Mutations in a minibinder against a 2'-5' RNA ligase family protein

The target is a 2'-5' RNA ligase family protein from an Actinomycetes bacterium.

Target sequence: MLAWLIRFDQSLVPAVREVQAAFSRLEWIVPQPSYFLHISLGGVAFGRRRPTGQEIASALERARRVWASASGFEVTYRRINCFHNAVVAEVEGDGPRLLVEKLVEDNYWGNVQVDAPLAAVRLETYLPHLTIGSIKGANDPGLLKEVLIPLRDRELGKQRVTEASLCLIPASRTTILSPWEVVGSVALD

Starting binder: SRERIEAAVAAANRDSYDDDDDDGGYTVVDVEEDPASNPDKGYRVYRVTVRNPAGKVKTFVFID

Structure prediction before any mutation:
């Protein structure tokens, strides 16, 4: 999958590892590897073949124009929560949403030249988050609740965001034949 | 709020990649407030049940 991501500040990894340790007795939670930590800004394309250099260039060059006037910003990773498939840290700060808003205003997903485009992100349901664990198989909501409540106000740290990265991400755990890779970036001043 | 819960479900659906195409497209079918909610400390705990088109059902905990 080709996607726009904010890559996680690796200096904050020890704080993530501490929270992951709190879930370690829950064998149905798979900790997110530190190199996969990110905030998603939206998927661009999802196909079985690698995007071509021209498709990557199309996605990259359009986002450079859309974000040409965008500034860097701070995010705070605070509060631990769950989705139906993940343990997440909540992300505070308007920056991620403002970047996604610019893509939506441009009709980015309708205009990129890619073989298998994904649907546009809907702003009304955009929720920036950091996945710190994947929930696999059957789970125990009662036991998960017991771990989550003490972490409700946990702060992992703050990050100055100065770039967005265009990445190739493995489509699923079963198709991870190569690590994710950065194929381009946009600087945010 | 129900809006934040639905945003979390939509986010999880967008994050899901399934080669076999049977573990996505979840929608909320029930939201029940858990007795562990503590409004005096500024949080509510919800048990959220979701279902997908394949008939899979999941329950998760969401703190609001």
């Amino acid at each position: 999958m080709l996607a726009w991501l904010i890559r996680f500040d690796q200096s904050l990894v020890p704080a993530v590892r501490e929270v992951q340790a709190a879930f370690s007795r829950l064998e149905w939670i798979v900790p997110q590897p530190s190199y996969f930590l990110h905030i998603s800004l939206g998927g661009v394309a999802f196909g079985r073949r690698r995007p071509t250099g021209q498709e990557i260039a199309s996605a990259l060059e359009r986002a450079r124009r859309v974000w040409a006037s965008a500034s860097g910003f701070e995010v705070t990773y605070r509060r631990i929560n769950c989705f139906h498939n993940a343990v997440v840290a909540e992300v505070e700060g308007d920056g991620p949403r403002l970047l996604v808003e610019k893509l939506v205003e441009d009709n980015y997903w309708g205009n990129v030249q890619v073989d298998a485009p994904l649907a546009a992100v809907r702003l009304e349901t955009y929720l920036p988050h950091l996945t710190i664990g994947s929930i696999k198989g059957a789970n125990d909501p009662g036991l998960l609740k017991e771990v989550l409540i003490p972490l409700r106000d946990r702060e992992l740290g703050k990050q100055r965001v100065t770039e967005a990265s265009l990445c190739l991400i493995p489509a699923s755990r079963t198709t991870i034949l190569s690590p994710w890779e950065v194929v381009g970036s946009v600087a945010l001043d | 709020s129900r809006e934040r819960i639905e945003a979390a479900v939509a986010a999880a659906n967008r994050d899901s990649y399934d080669d076999d195409d049977d573990d996505g497209g979840y929608t909320v079918v029930d939201v029940e407030e858990d007795p562990a909610s503590n409004p005096d400390k500024g949080y509510r705990v919800y048990r959220v049940t979701v279902r997908n088109p394949a008939g899979k059902v999941k329950t998760f905990v969401f703190i609001d």

All structures and effects here are computed rather than measured, and real binding may differ.

The first mutant changes the binder's helix, A to G at position 10 and R to V at position 14. A10 rests against target T125, and R14 hydrogen-bonds to it. The mutant is predicted to bind more weakly than the starting design, which remains the current lead. Neither replacement holds a contact, probably because glycine has no side chain and valine's cannot hydrogen-bond.

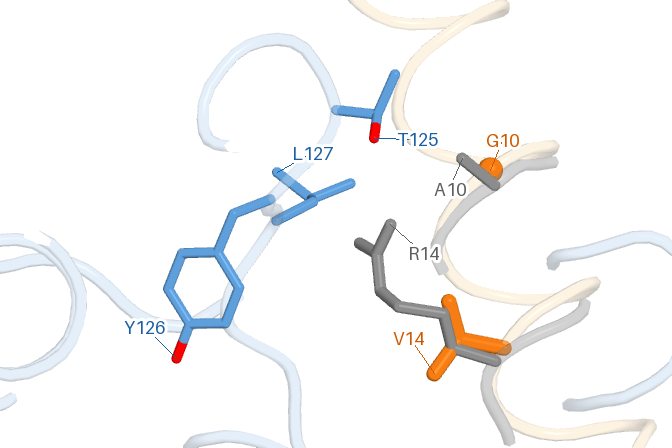
R to V at 14 and A to G at 10 near target T125, Y126 and L127, with old side chains gray, new ones orange and target residues blue. In every panel, a dashed line is a polar contact in that particular model; only those that persist from model to model count as bonds in the text.

Next come N to L at position 13, which grazes target H84, and Y to F at position 17, a loop residue lying against target M1 and F46. The predicted effect is strongly negative. L13 makes no lasting contact, while F17 leaves F46 for target F36, H38, I169 and I176. Losing the hydroxyl may let the ring settle elsewhere.

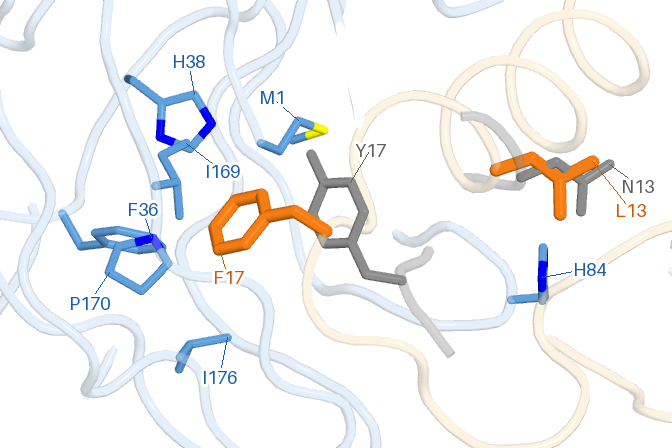
Y to F at 17 and N to L at 13, with target M1, F36, H38, H84, I169 and I176.

Another mutant pairs Y to D at position 17 with F to A at position 62, a strand residue that meets target N81. It is far inferior by the score. D17 only brushes target F46, and A62 hardly reaches N81. Removing two aromatic rings probably leaves nonpolar surface uncovered.

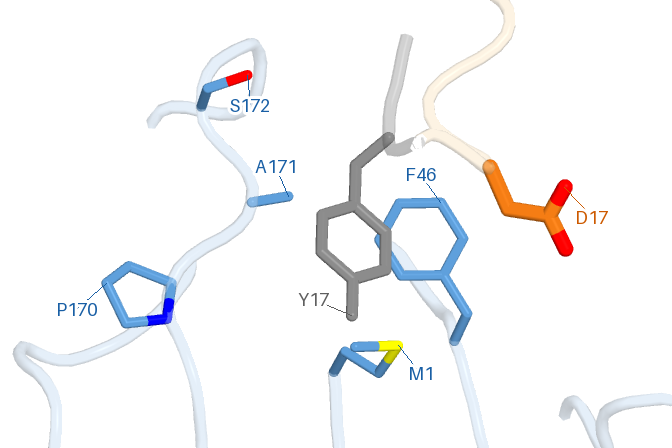
Y to D at 17, with target M1 and F46.

V to L at position 9, Y to W at position 17 and A to Y at position 36 go in together. V9 skims target H84, Y17 covers M1 and F46, and A36 touches K145. Predicted binding is much weaker. L9 packs against H84 and W17 adds I169, but Y36 moves onto target I149, possibly displacing binder Y43, which loses I149 and R152.

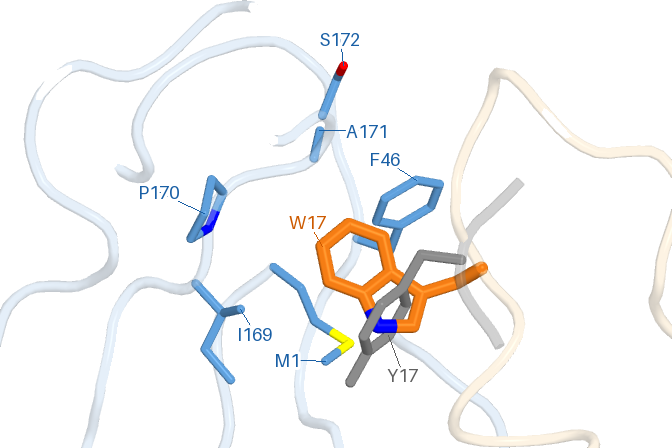
Y to W at 17, with target M1, F46 and I169.

Two strand mutations follow, V to F at position 50 and I to V at position 63. V50 touches target H84, while I63 sits against L148, I149 and R152 and makes a backbone hydrogen bond to N81. The mutant is far inferior by the score. Its placement on the target is too uncertain for contacts to explain why.

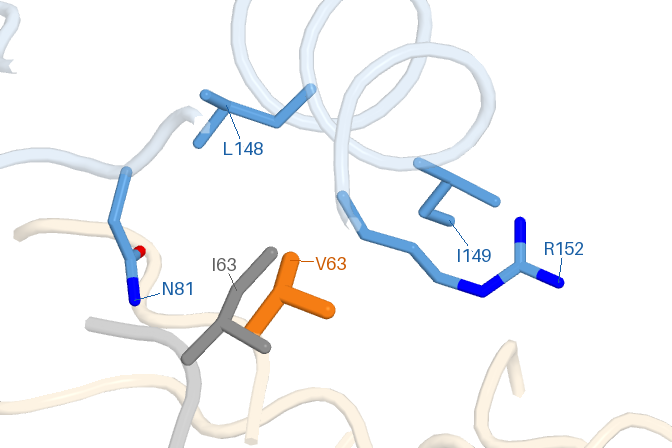
I to V at 63, with target N81, L148, I149 and R152.

A to S at position 8 and A to Q at position 12 alter two helix residues facing target F83. A12 also touches H84 and bonds through its backbone to N85. The pair is predicted to destabilize the complex. Q12 gains hydrogen bonds to the target backbone and S8 keeps F83, but binder A11 loses F83. Larger, more polar groups may keep the helix from seating closely.

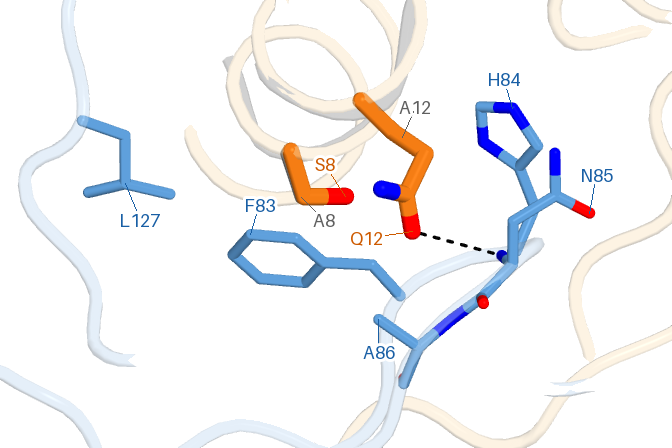
A to Q at 12 and A to S at 8, with target F83, H84, N85 and A86.

The next mutant has D to E at position 19, which hydrogen-bonds to target T174 from a loop, and V to I at position 31, which has no regular contact. Predicted binding is essentially unchanged, so the current lead stays. E19 rests on target F46 instead and I31 remains out of contact, suggesting that the T174 bond is replaceable.

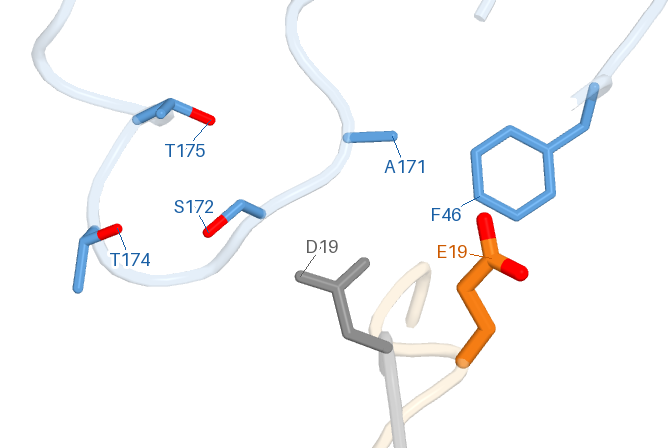
D to E at 19, with target F46 and T174.

V to E at position 9 and K to L at position 58 both concern target H84, which V9 grazes and K58 lies against. The predicted effect is negative. E9 hydrogen-bonds to H84 and L58 still touches it, but binder A12 loses H84 and A7 loses target L127. The new bonds may come at the cost of the helix's fit.

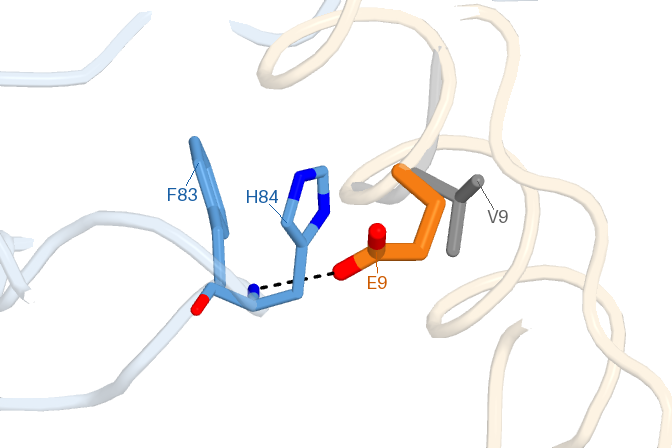
V to E at 9, with target F83 and H84.

A to G at position 8 and F to L at position 62 replace residues touching target F83 and N81, respectively. This mutant is inferior by the score. Both new residues barely reach the target, so the smaller groups probably leave gaps.

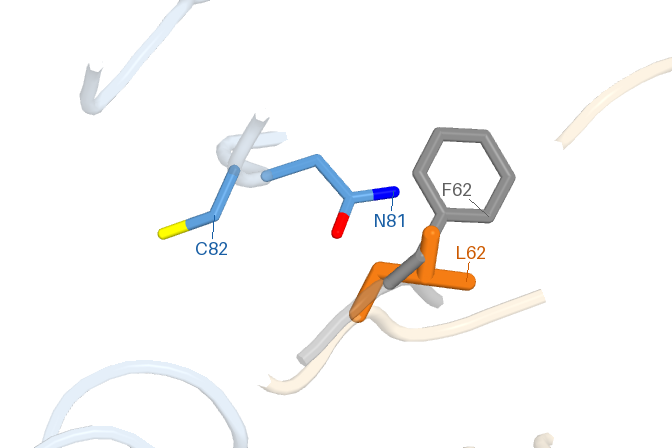
F to L at 62, with target N81 and C82.

A to L at position 8, facing target F83, is combined with V to A at position 50, beside target H84. The mutant is predicted to bind much more weakly. L8 reaches both F83 and L127, but binder A7 and A11 lose their contacts and A50 falls short of H84. Leucine may prop the helix away, although either mutation could be responsible.

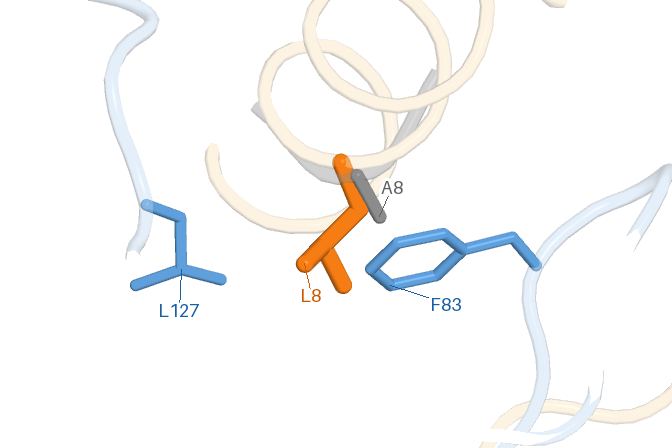
A to L at 8, with target F83 and L127.

The following mutant carries A to S at position 10, A to G at position 11 and Y to W at position 17. The old residues touch target T125, F83, and M1 with F46, respectively. Together the mutations are predicted to destabilize the complex. S10 keeps T125 and W17 again adds I169, but G11 loses F83. Serine and glycine also favor a helix less than alanine does, which may contribute.

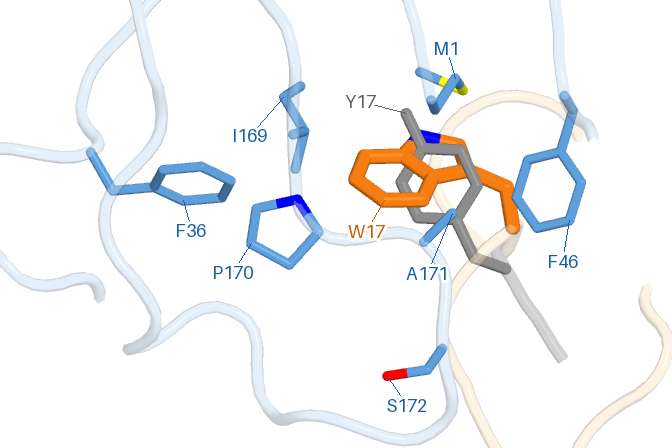
Y to W at 17, with target M1, F46 and I169.

A to S at position 36 changes the loop residue touching target K145, and R to F at position 47 changes a strand residue with no stable contact. The mutant is predicted to bind more tightly and becomes the current lead, with both mutations carried forward. S36 makes only glancing contact, whereas F47 lies across P141, G142 and K145 of a target helix. The ring is the likelier contributor, since it covers nonpolar surface and removes a positive charge near K145, but it is not tested alone.

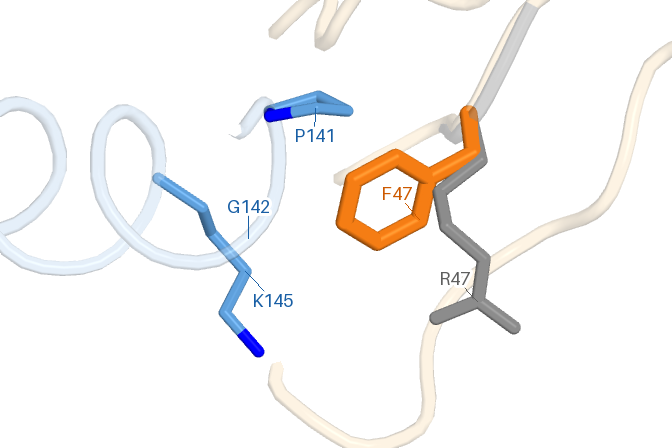
R to F at 47, with target P141, G142 and K145.

On this background come S to M at position 36, K to Q at position 58 and I to D at position 63. S36 brushes target K145 and I149, K58 brushes H84, and I63 packs against L148 and R152. The predicted effect is strongly negative. M36 and Q58 make little contact, while D63 forms salt bridges with target R79 and R152 but gives up L148. Exposed charge pairs probably cannot make up for lost hydrophobic packing.

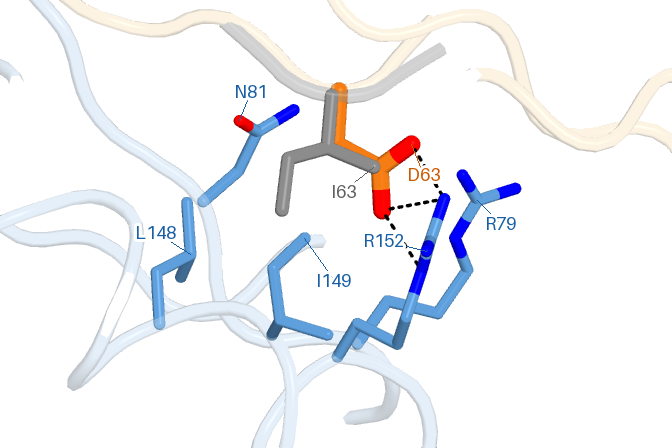
I to D at 63, with target R79, N81, L148, I149 and R152.

Another mutant combines A to G at position 12, K to R at position 58 and V to P at position 61. A12 touches target F83, H84 and N85, K58 grazes H84, and V61 contacts C82, L144, K145 and L148. It is superior by the score, and all three mutations pass into the current lead. G12 keeps the backbone bond to N85, and P61 trades C82 for target P141. R58 lies along H84 and N85 and hydrogen-bonds to the backbone of H84 and I135. Arginine's reach and multiple hydrogen-bond donors may explain the gain, though the three effects cannot be separated.

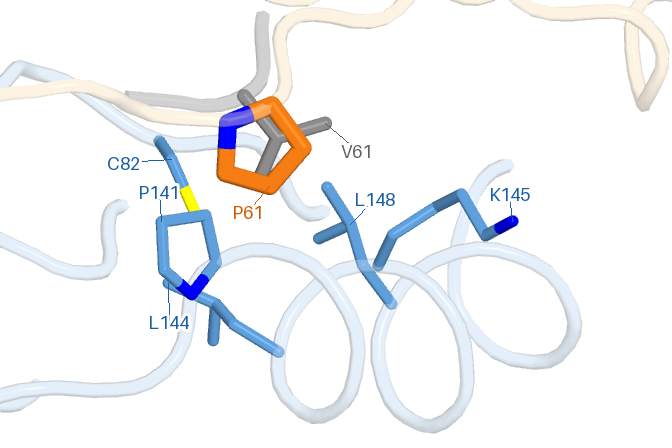
V to P at 61, with target C82, P141, L144, K145 and L148.

K to G at position 41, a loop residue skimming target R152, is paired with V to H at position 50, next to target H84. The pair is predicted to destabilize the complex greatly. G41 has no contact, and although H50 still touches H84, binder N13 loses its hydrogen bond there and R58 loses its packing on H84 and N85. Histidine may disturb this closely shared site.

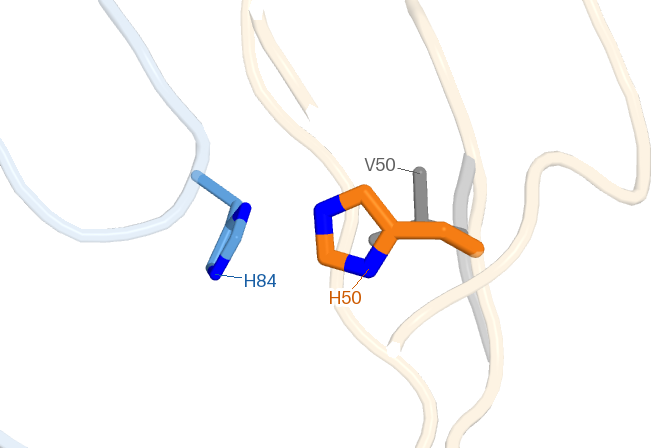
V to H at 50, with target H84.

D to E at position 19 returns, with K to I at position 41. In the current lead, D19 forms a salt bridge with target R173 and K41 grazes R152. The predicted effect is neutral, and neither is kept. E19 only brushes target F46 and I41 has no contact, so neither original interaction seems essential.

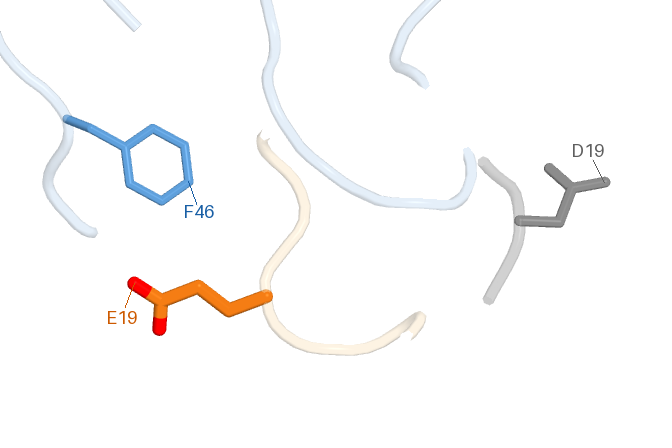
D to E at 19 near target F46, with the old binder laid onto the new pose.

A further mutant has A to P at position 10, R to K at position 14 and F to M at position 60. A10 and R14 engage target T125, while F60 spans C82, F83 and H84. It is predicted to bind far more weakly. P10 keeps its contact, but K14 loses the hydrogen bonds and M60 loses C82. Proline probably also distorts the helix.

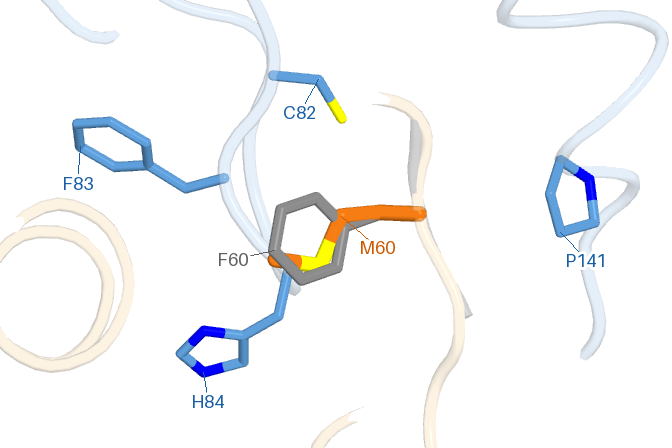
F to M at 60, with target C82, F83 and H84.

The best design overall carries G12, S36, F47, R58 and P61. It is predicted to bind more tightly than the start, and its interface is modelled with confidence.

Final binder: SRERIEAAVAAGNRDSYDDDDDDGGYTVVDVEEDPSSNPDKGYRVYFVTVRNPAGKVRTFPFID

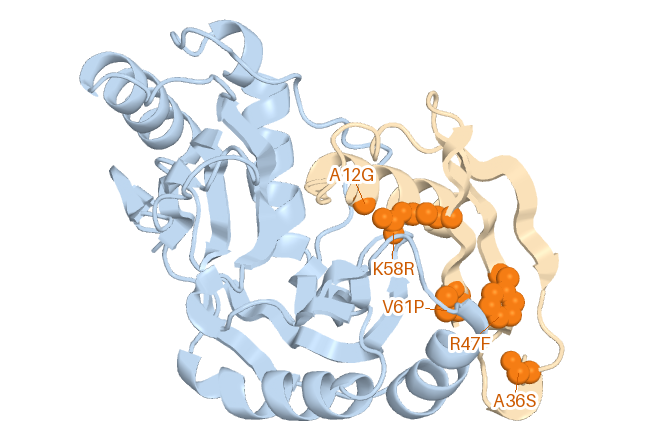
The final complex, with the target pale blue, the binder pale orange and side chains that differ from the start as orange spheres.

The predictions favor a binder that grips the target's N81 to N85 stretch with both a helix and a sheet, though every comparison involves several mutations at once. The helix is best with alanine at 8, 10 and 11, a small residue at 12, and R14 bonding to target T125. On the sheet, the favored residues are valine at 50 and arginine at 58 beside target H84, with aromatic rings at 60 and 62. The target's P141 to R152 surface suits nonpolar side chains, supplied by binder F47, P61 and I63.

In the binder's loops, the predictions favor tyrosine at 17 and a small residue at 36, while 19, 31 and 41 tolerate the changes seen in the neutral mutants. They disfavor bulk or proline on the helix's contact face, trimming the aromatic residues, and exchanging hydrophobic packing for salt bridges.